A nanobody against a lasso peptide chaperone

The binder covered a stretch of beta strand, the loop after it and parts of the neighbouring helices on its target, a PqqD family chaperone of lasso peptide biosynthesis from Amycolatopsis. All structures and outcomes here were computed, not measured: each effect reflects a model's assessment of a predicted interface.

Target sequence: MSFVFRKHVSLAETEFGAVLLDQRSGRYWEMNPTAALIVRALEAGETPERTAEIVAGKFAVDRDRSLADVSNIIGKIAAAGLLS

Starting nanobody: DVQLVESGGGLVQPGGSLRLSCAYSGSVDGIYIVDWYRQAPGKERELVAGIERSATTGADSTNYADSVKGRFTISRDSAKNTVYLQMNSLKPEDTAVYYCNAGQRQIGMSVHYWGQGTQVTVSS

The two are predicted to dock like this:
């Protein structure tokens, strides 16, 4: 799966995370530091597995839990129609 | 996804009252905060009142802009998936389009939705 946002979706970094904005509907997502890292890594072309390793190392959390979080975030973003 | 529909706006005399409703529908699990904003012509949208449910205790907490404290009351009817804004002692300066905004928790993030707005006009 190619993790590429649609044209009307913008990602803005914030001091403690990021915001995704769907400019067509006005819906927006406030993301915490973990979610922001996940989305940035996936956008840069990392696999879900590699992303989970990065998250686990950065935040000192279990890798299997991190992979579950990565998978869930991918699913939510895809289901919201935000990816090409 | 979640849809928000505001209702209850209209024309009212100064000193009068209105009750606004924000009904949310669709996949509403995880809705934890509903805020009312308003926007007068030529002005920025401003927060009026909010109601937030604690993830820990399940209790609601409310907050109000200083300009509406003591006059406006926000409440939630969870059985109807509706948040109300009771507006008493209305003034001409309360004239605006009122919007609801709802936040829904997801893992690592929250998604926010806007309603279409309802007009409140306070004039004789």
């Amino acid at each position: 799966m190619s993790f590429v946002f649609r044209k009307h979706v913008s990602l803005a970094e914030t001091e403690f995370g990021a915001v995704l904005l769907d400019q067509r509907s006005g819906r927006y997502w406030e993301m915490n530091p973990t979610a922001a890292l996940i989305v940035r890594a996936l956008e840069a072309g990392e696999t879900p597995e590699r992303t989970a390793e990065i998250v686990a190392g950065k935040f000192a959390v279990d890798r299997d839990r991190s992979l579950a979080d990565v998978s869930n975030i991918i699913g939510k973003i895809a289901a919201a129609g935000l990816l090409s | 996804d979640v849809q928000l529909v505001e209702s209850g706006g209209g024309l009212v005399q100064p000193g009068g009252s209105l009750r606004l409703s924000c009904a949310y529908s669709g996949s509403v699990d995880g809705i934890y905060i509903v805020d009312w904003y308003r926007q007068a012509p030529g002005k920025e949208r401003e927060l009026v009142a909010g109601i937030e449910r604690s993830a820990t205790t399940g209790a609601d907490s409310t907050n109000y802009a200083d300009s509406v404290k003591g006059r406006f009351t926000i409440s939630r009817d969870s059985a109807k998936n509706t948040v109300y804004l009771q507006m008493n002692s209305l003034k001409p300066e309360d004239t605006a389009v009122y919007y609801c905004n709802a936040g829904q928790r997801q893992i690592g993030m929250s998604v926010h939705y806007w309603g279409q707005g309802t007009q409140v006009t306070v004039s004789s």

Residues are numbered sequentially along each chain, not by an antibody scheme. The nanobody engaged mainly through its third binding loop, CDR3, where Gly108, Ser110 and His112 made backbone hydrogen bonds with target Asn32, Glu30 and Tyr28, respectively. Binder Met109 and Val111 rested on target Trp29, and binder Tyr113 on target Arg27.

Round 1 set serine 54 to aspartate and valine 111 to glutamate against the starting design, and the predicted advantage went to the start. Binder Ser54 had no lasting contact, whereas Val111 had lain against target Trp29. The variant could not be placed reliably, perhaps because a carboxylate made a poor partner for that ring.

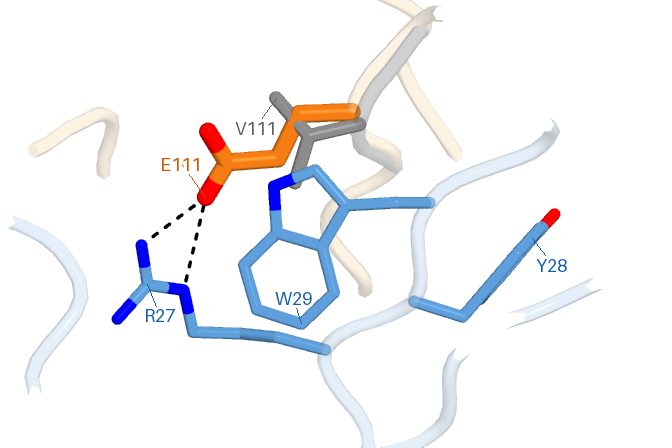
Valine 111 to glutamate, with the old side chain gray, the new one orange, and target Arg27, Tyr28 and Trp29 blue. Dashes in these pictures mark polar contacts in a single prediction; the text goes by what most predictions agree on, which may be fewer bonds.

In round 2, the variant with aspartate 29 to serine and histidine 112 to phenylalanine outperformed the running best in predicted binding, and both mutations were kept. Binder position 29 had no steady contact either way. Phe112 retained the backbone bond to target Tyr28 and the packing against Tyr28 and Glu30, but gave up histidine's hydrogen bond to Glu30. Binder Ile107 and Met109 also loosened from target Asn72 and Ile73. Better nonpolar packing at 112 may have outweighed these losses.

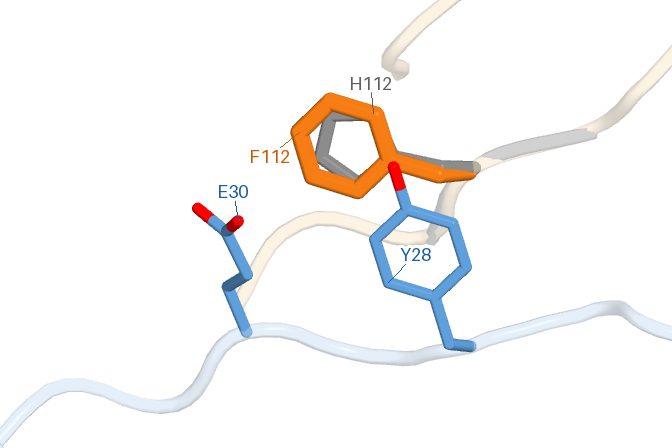
Histidine 112 to phenylalanine, beside target Tyr28 and Glu30.

Round 3 predicted that, should phenylalanine 112 to leucine and tyrosine 113 to phenylalanine be adopted, the target would be held far more weakly. The original rings had covered target Tyr28, Glu30 and Arg27. No dependable arrangement emerged, and the two effects could not be separated.

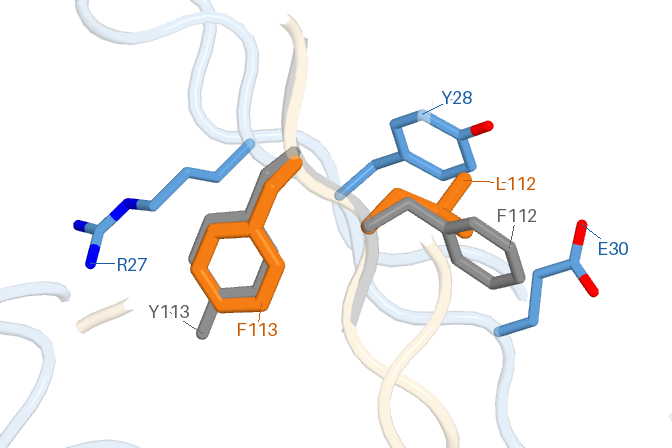
Phenylalanine 112 to leucine and tyrosine 113 to phenylalanine, overlaid on the earlier pose, with target Arg27, Tyr28 and Glu30.

In round 4, isoleucine 33 to lysine was a computed gain for binding and was carried forward. Neither side chain at this CDR1 position touched the target consistently, so the contacts did not explain it.

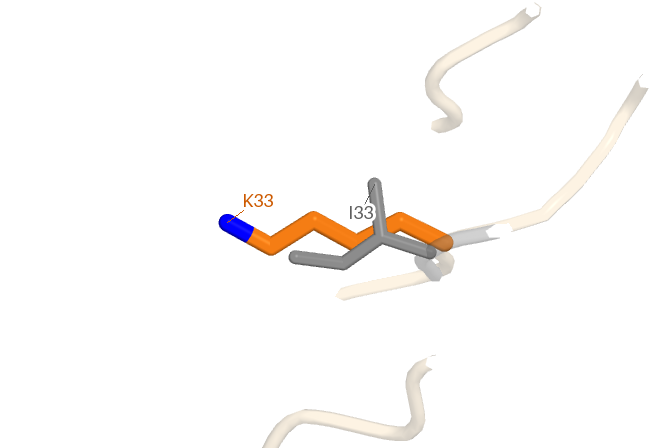
Isoleucine 33 to lysine, with no target residue near enough to draw.

In round 5, the expected effect of glycine 108 to serine on affinity was strongly detrimental. Glycine had bonded to the backbone of target Asn32, while the variant's placement was uncertain. Possibly a small polar hydroxyl was ill suited to the space near target Ala35 and Ile73.

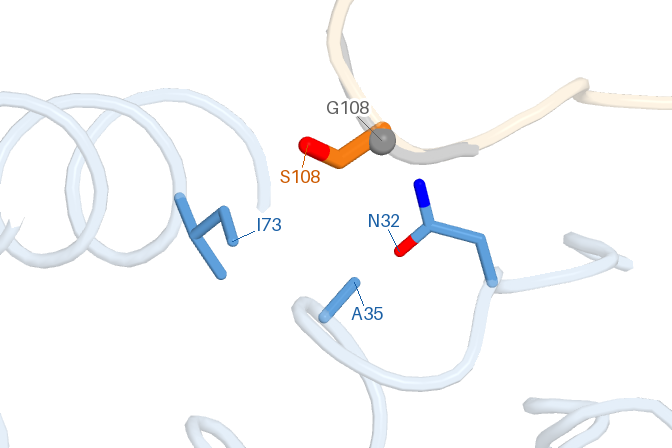
Glycine 108 to serine, with target Asn32, Ala35 and Ile73.

With serine 110 to phenylalanine and phenylalanine 112 to leucine applied in round 6, predicted binding was greatly reduced. Both positions had paired with the target strand, at Glu30 and Tyr28, and the model no longer settled on a complex. Added bulk at 110, the missing ring at 112, or both may have upset that pairing.

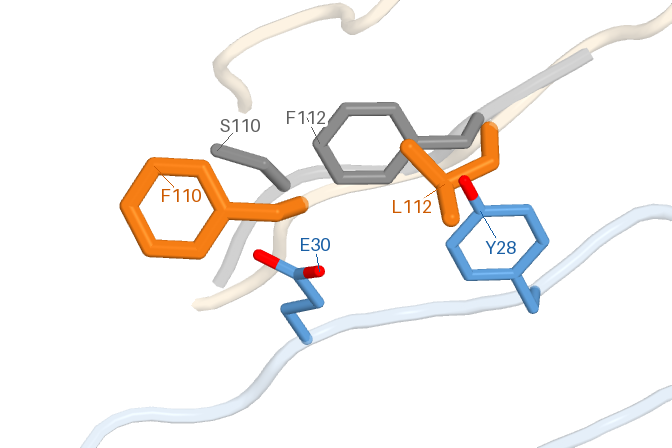
Serine 110 to phenylalanine and phenylalanine 112 to leucine, overlaid on the earlier pose, with target Tyr28 and Glu30.

Round 7 set serine 54 to aspartate alone against the running best: a tie in predicted binding, so serine stayed. Neither residue at this CDR2 position engaged the target, which pointed to Glu111 as the likelier trouble in round 1.

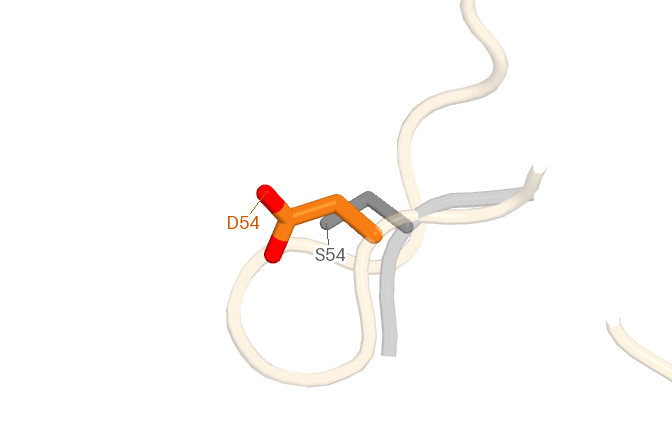
Serine 54 to aspartate, with no target residue nearby.

In round 8, the variant with valine 111 to tryptophan and phenylalanine 112 to glutamate fell far below the running best in modelled binding. Packing against target Trp29, Tyr28 and Glu30 gave way to an unresolved interface. Tryptophan may have crowded Trp29, and glutamate may have been repelled by Glu30.

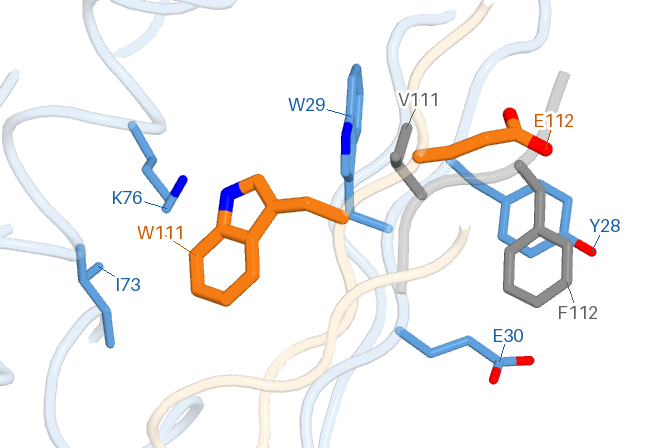
Valine 111 to tryptophan and phenylalanine 112 to glutamate, with target Tyr28, Trp29, Glu30, Ile73 and Lys76.

Had alanine 55 to serine been adopted in round 9, the target would have been held about equally tightly, by prediction. This CDR2 position had no stable target contact before or after, and alanine remained.

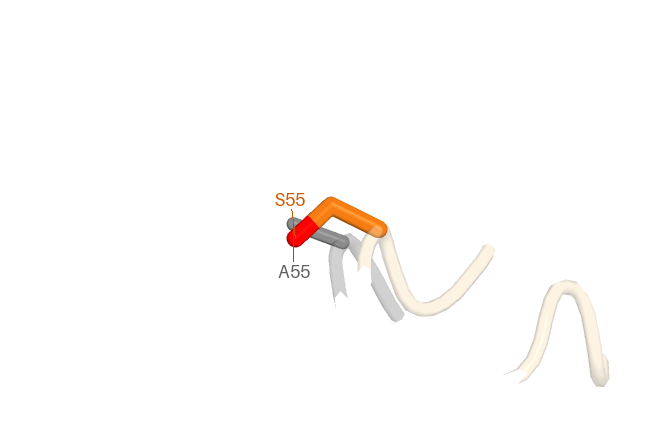
Alanine 55 to serine, with no target residue nearby.

In round 10, isoleucine 107 to tyrosine with tyrosine 113 to histidine was a predicted loss for binding. Binder Tyr107 leaned on target Asn72, which isoleucine had only grazed. However, the smaller His113 scarcely reached target Arg27, and a hydrogen bond from binder Asn101 to target Tyr28 disappeared. The losses apparently outweighed the new packing.

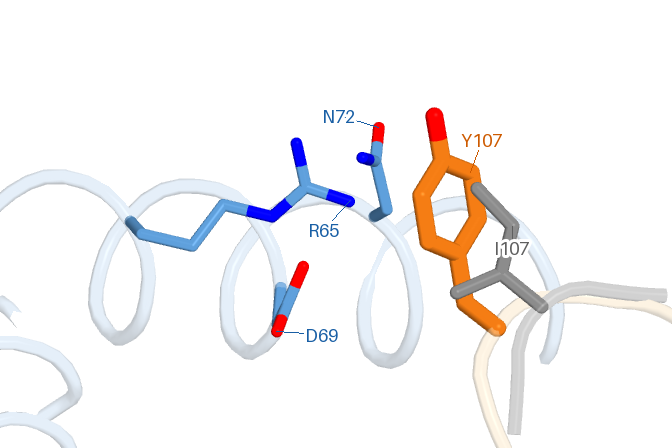
Isoleucine 107 to tyrosine, with target Arg65, Asp69 and Asn72.

In round 11, the computed effect of glycine 108 to leucine with tyrosine 113 to asparagine on affinity was strongly beneficial, and this variant became the running best. Leu108 kept the backbone bond to target Asn32 and laid its side chain against Asn32, Thr34, Asp69 and Ile73. Asn113 stayed against target Arg27 and added a hydrogen bond to it, while binder Ile107 regained its packing with target Asn72. Leucine plausibly buried helix surface that glycine left open and serine could not cover, though neither mutation was tested alone.

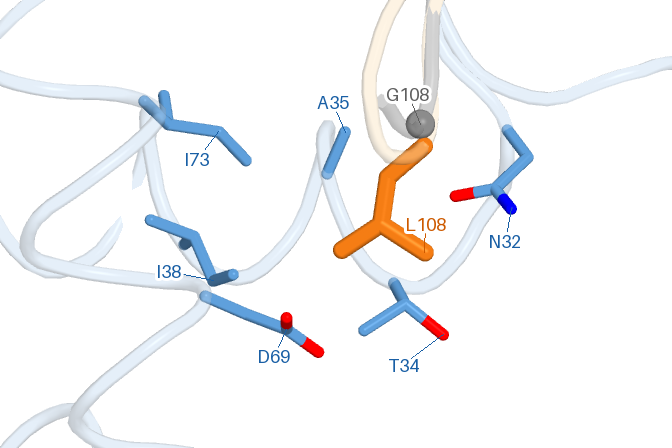
Glycine 108 to leucine, with target Asn32, Thr34, Ala35, Ile38, Asp69 and Ile73.

With asparagine 101 to aspartate and phenylalanine 112 to leucine applied in round 12, expected binding was sharply reduced. Both original residues had held target Tyr28, one by a hydrogen bond and the other by packing. No trustworthy complex resulted, perhaps because an amide donor and an aromatic partner were removed together.

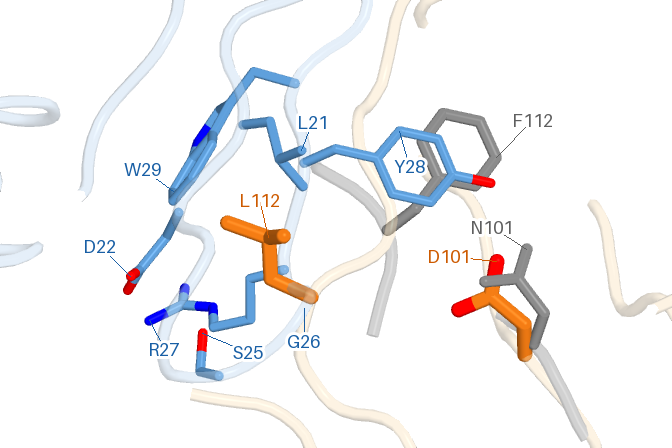
Asparagine 101 to aspartate and phenylalanine 112 to leucine, overlaid on the earlier pose, with target residues including Gly26, Arg27, Tyr28 and Trp29.

Round 13 set glutamine 106 to isoleucine and valine 111 to phenylalanine against the running best, which kept a large advantage in predicted binding. Binder Gln106 had brushed target Trp29 and Lys76, and Val111 had sat against Trp29. The variant's position was unclear, but as in round 8, a large ring at 111 may not have fitted.

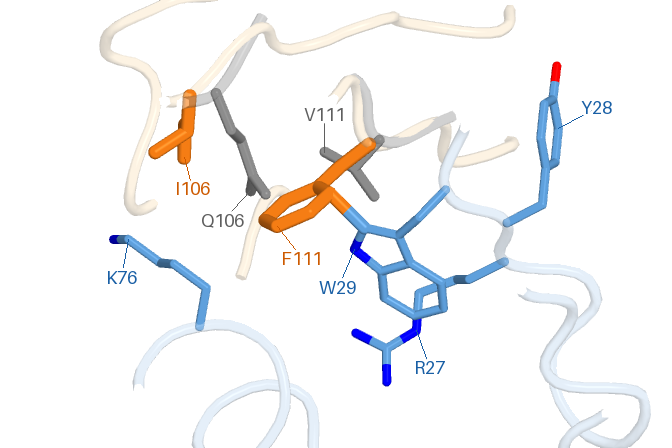
Glutamine 106 to isoleucine and valine 111 to phenylalanine, with target Arg27, Tyr28, Trp29 and Lys76.

In round 14, the alanine 55 to serine variant paralleled the running best in computed binding and was not kept. The position still lay outside the interface.

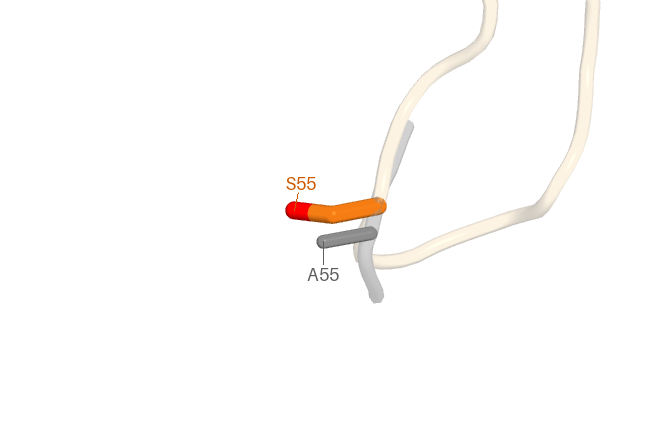
Alanine 55 to serine, with no target residue within drawing range.

Round 15 predicted that, should serine 54 to aspartate be adopted, the target would be held about as tightly. Again neither residue found a target partner, and serine stayed.

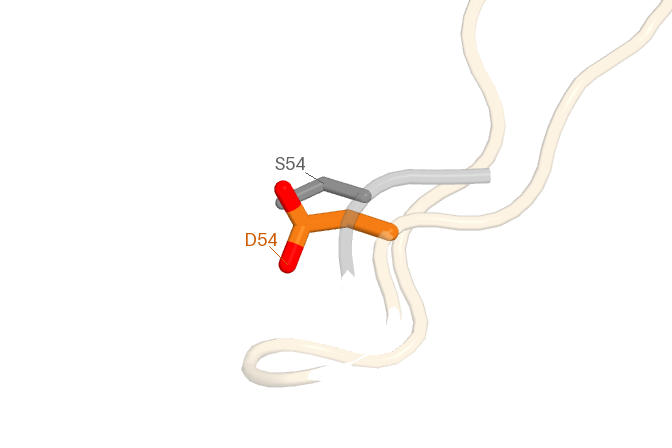
Serine 54 to aspartate, with no target residue within drawing range.

In round 16, serine 110 to glycine with phenylalanine 112 to tryptophan was a large predicted loss for binding. The old residues had bonded to the backbone of target Glu30 and Tyr28, and the new ones could not be located with confidence. Glycine may have made the strand too flexible, or tryptophan may have been too large.

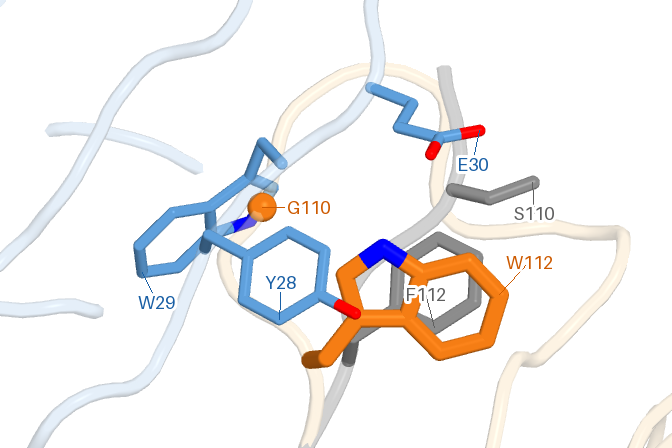
Serine 110 to glycine and phenylalanine 112 to tryptophan, overlaid on the earlier pose, with target Tyr28, Trp29 and Glu30.

In round 17, the modelled effect of phenylalanine 112 to histidine on affinity was detrimental. Histidine kept the contacts with target Tyr28 and Glu30 and even restored the hydrogen bond to Glu30. This lone reversal suggested that a nonpolar ring was worth more here than that bond, perhaps because histidine gives up water less readily.

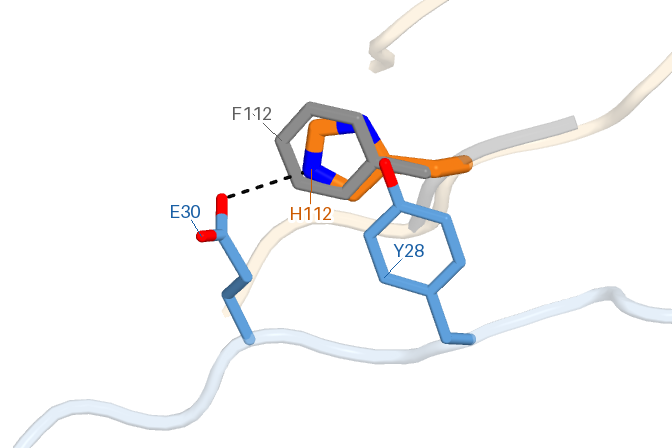
Phenylalanine 112 to histidine, beside target Tyr28 and Glu30.

With glutamine 106 to tryptophan and asparagine 113 to glutamate applied in round 18, predicted binding was greatly reduced. Trp106 pressed against target Trp29 and Lys76, which glutamine had only skimmed, and Glu113 replaced the hydrogen bond to target Arg27 with a salt bridge. Binder Met109 lost its packing with Lys76, possibly displaced by tryptophan, but the contacts did not readily explain so large a drop.

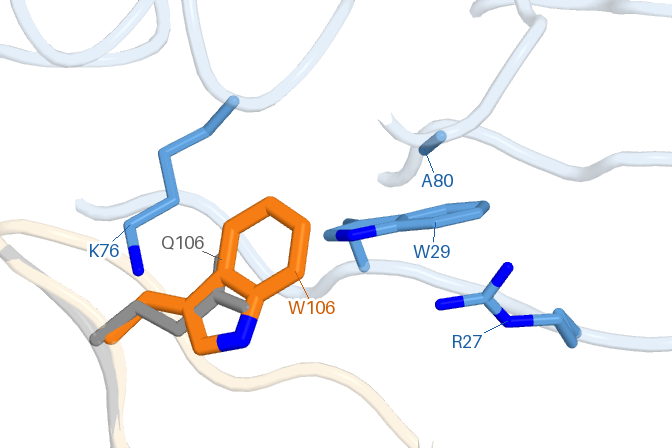
Glutamine 106 to tryptophan, with target Arg27, Trp29, Lys76 and Ala80.

The best design overall came from round 11 and was predicted to bind far better than the start. It carried Ser29, Lys33, Leu108, Phe112 and Asn113.

Final sequence: DVQLVESGGGLVQPGGSLRLSCAYSGSVSGIYKVDWYRQAPGKERELVAGIERSATTGADSTNYADSVKGRFTISRDSAKNTVYLQMNSLKPEDTAVYYCNAGQRQILMSVFNWGQGTQVTVSS

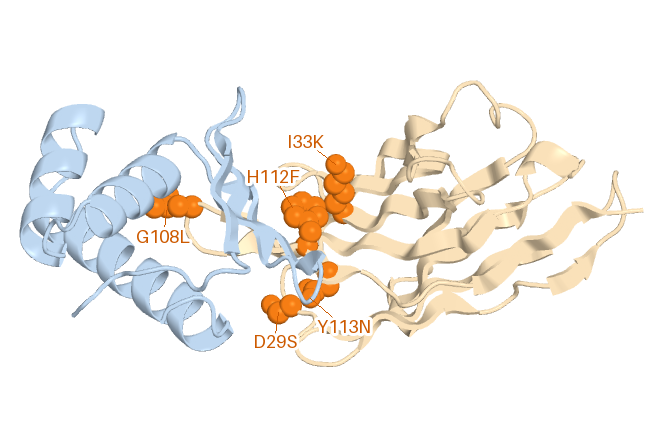
The final complex, with the target pale blue, the binder pale orange and the side chains that differ from the start as orange spheres.

For this target, the predictions favored a CDR3 whose backbone paired with the target at binder positions 108, 110 and 112. Along it they favored phenylalanine at 112 against target Tyr28 and Glu30, and compact, nonpolar valine at 111 beside Met109 on target Trp29, with Ser110 and Asn101 retained. Leucine at 108, reaching the helices, and asparagine at 113, bonding to target Arg27, were favored as a pair. Away from the interface, binder Lys33 helped for no visible reason, and the changes at 54 and 55 mattered little.

The predictions disfavored serine at 108 and histidine at 112 individually. They also disfavored every pair containing glutamate or a large ring at 111, a replacement for Ser110 or Gln106, or leucine, glutamate or tryptophan at 112.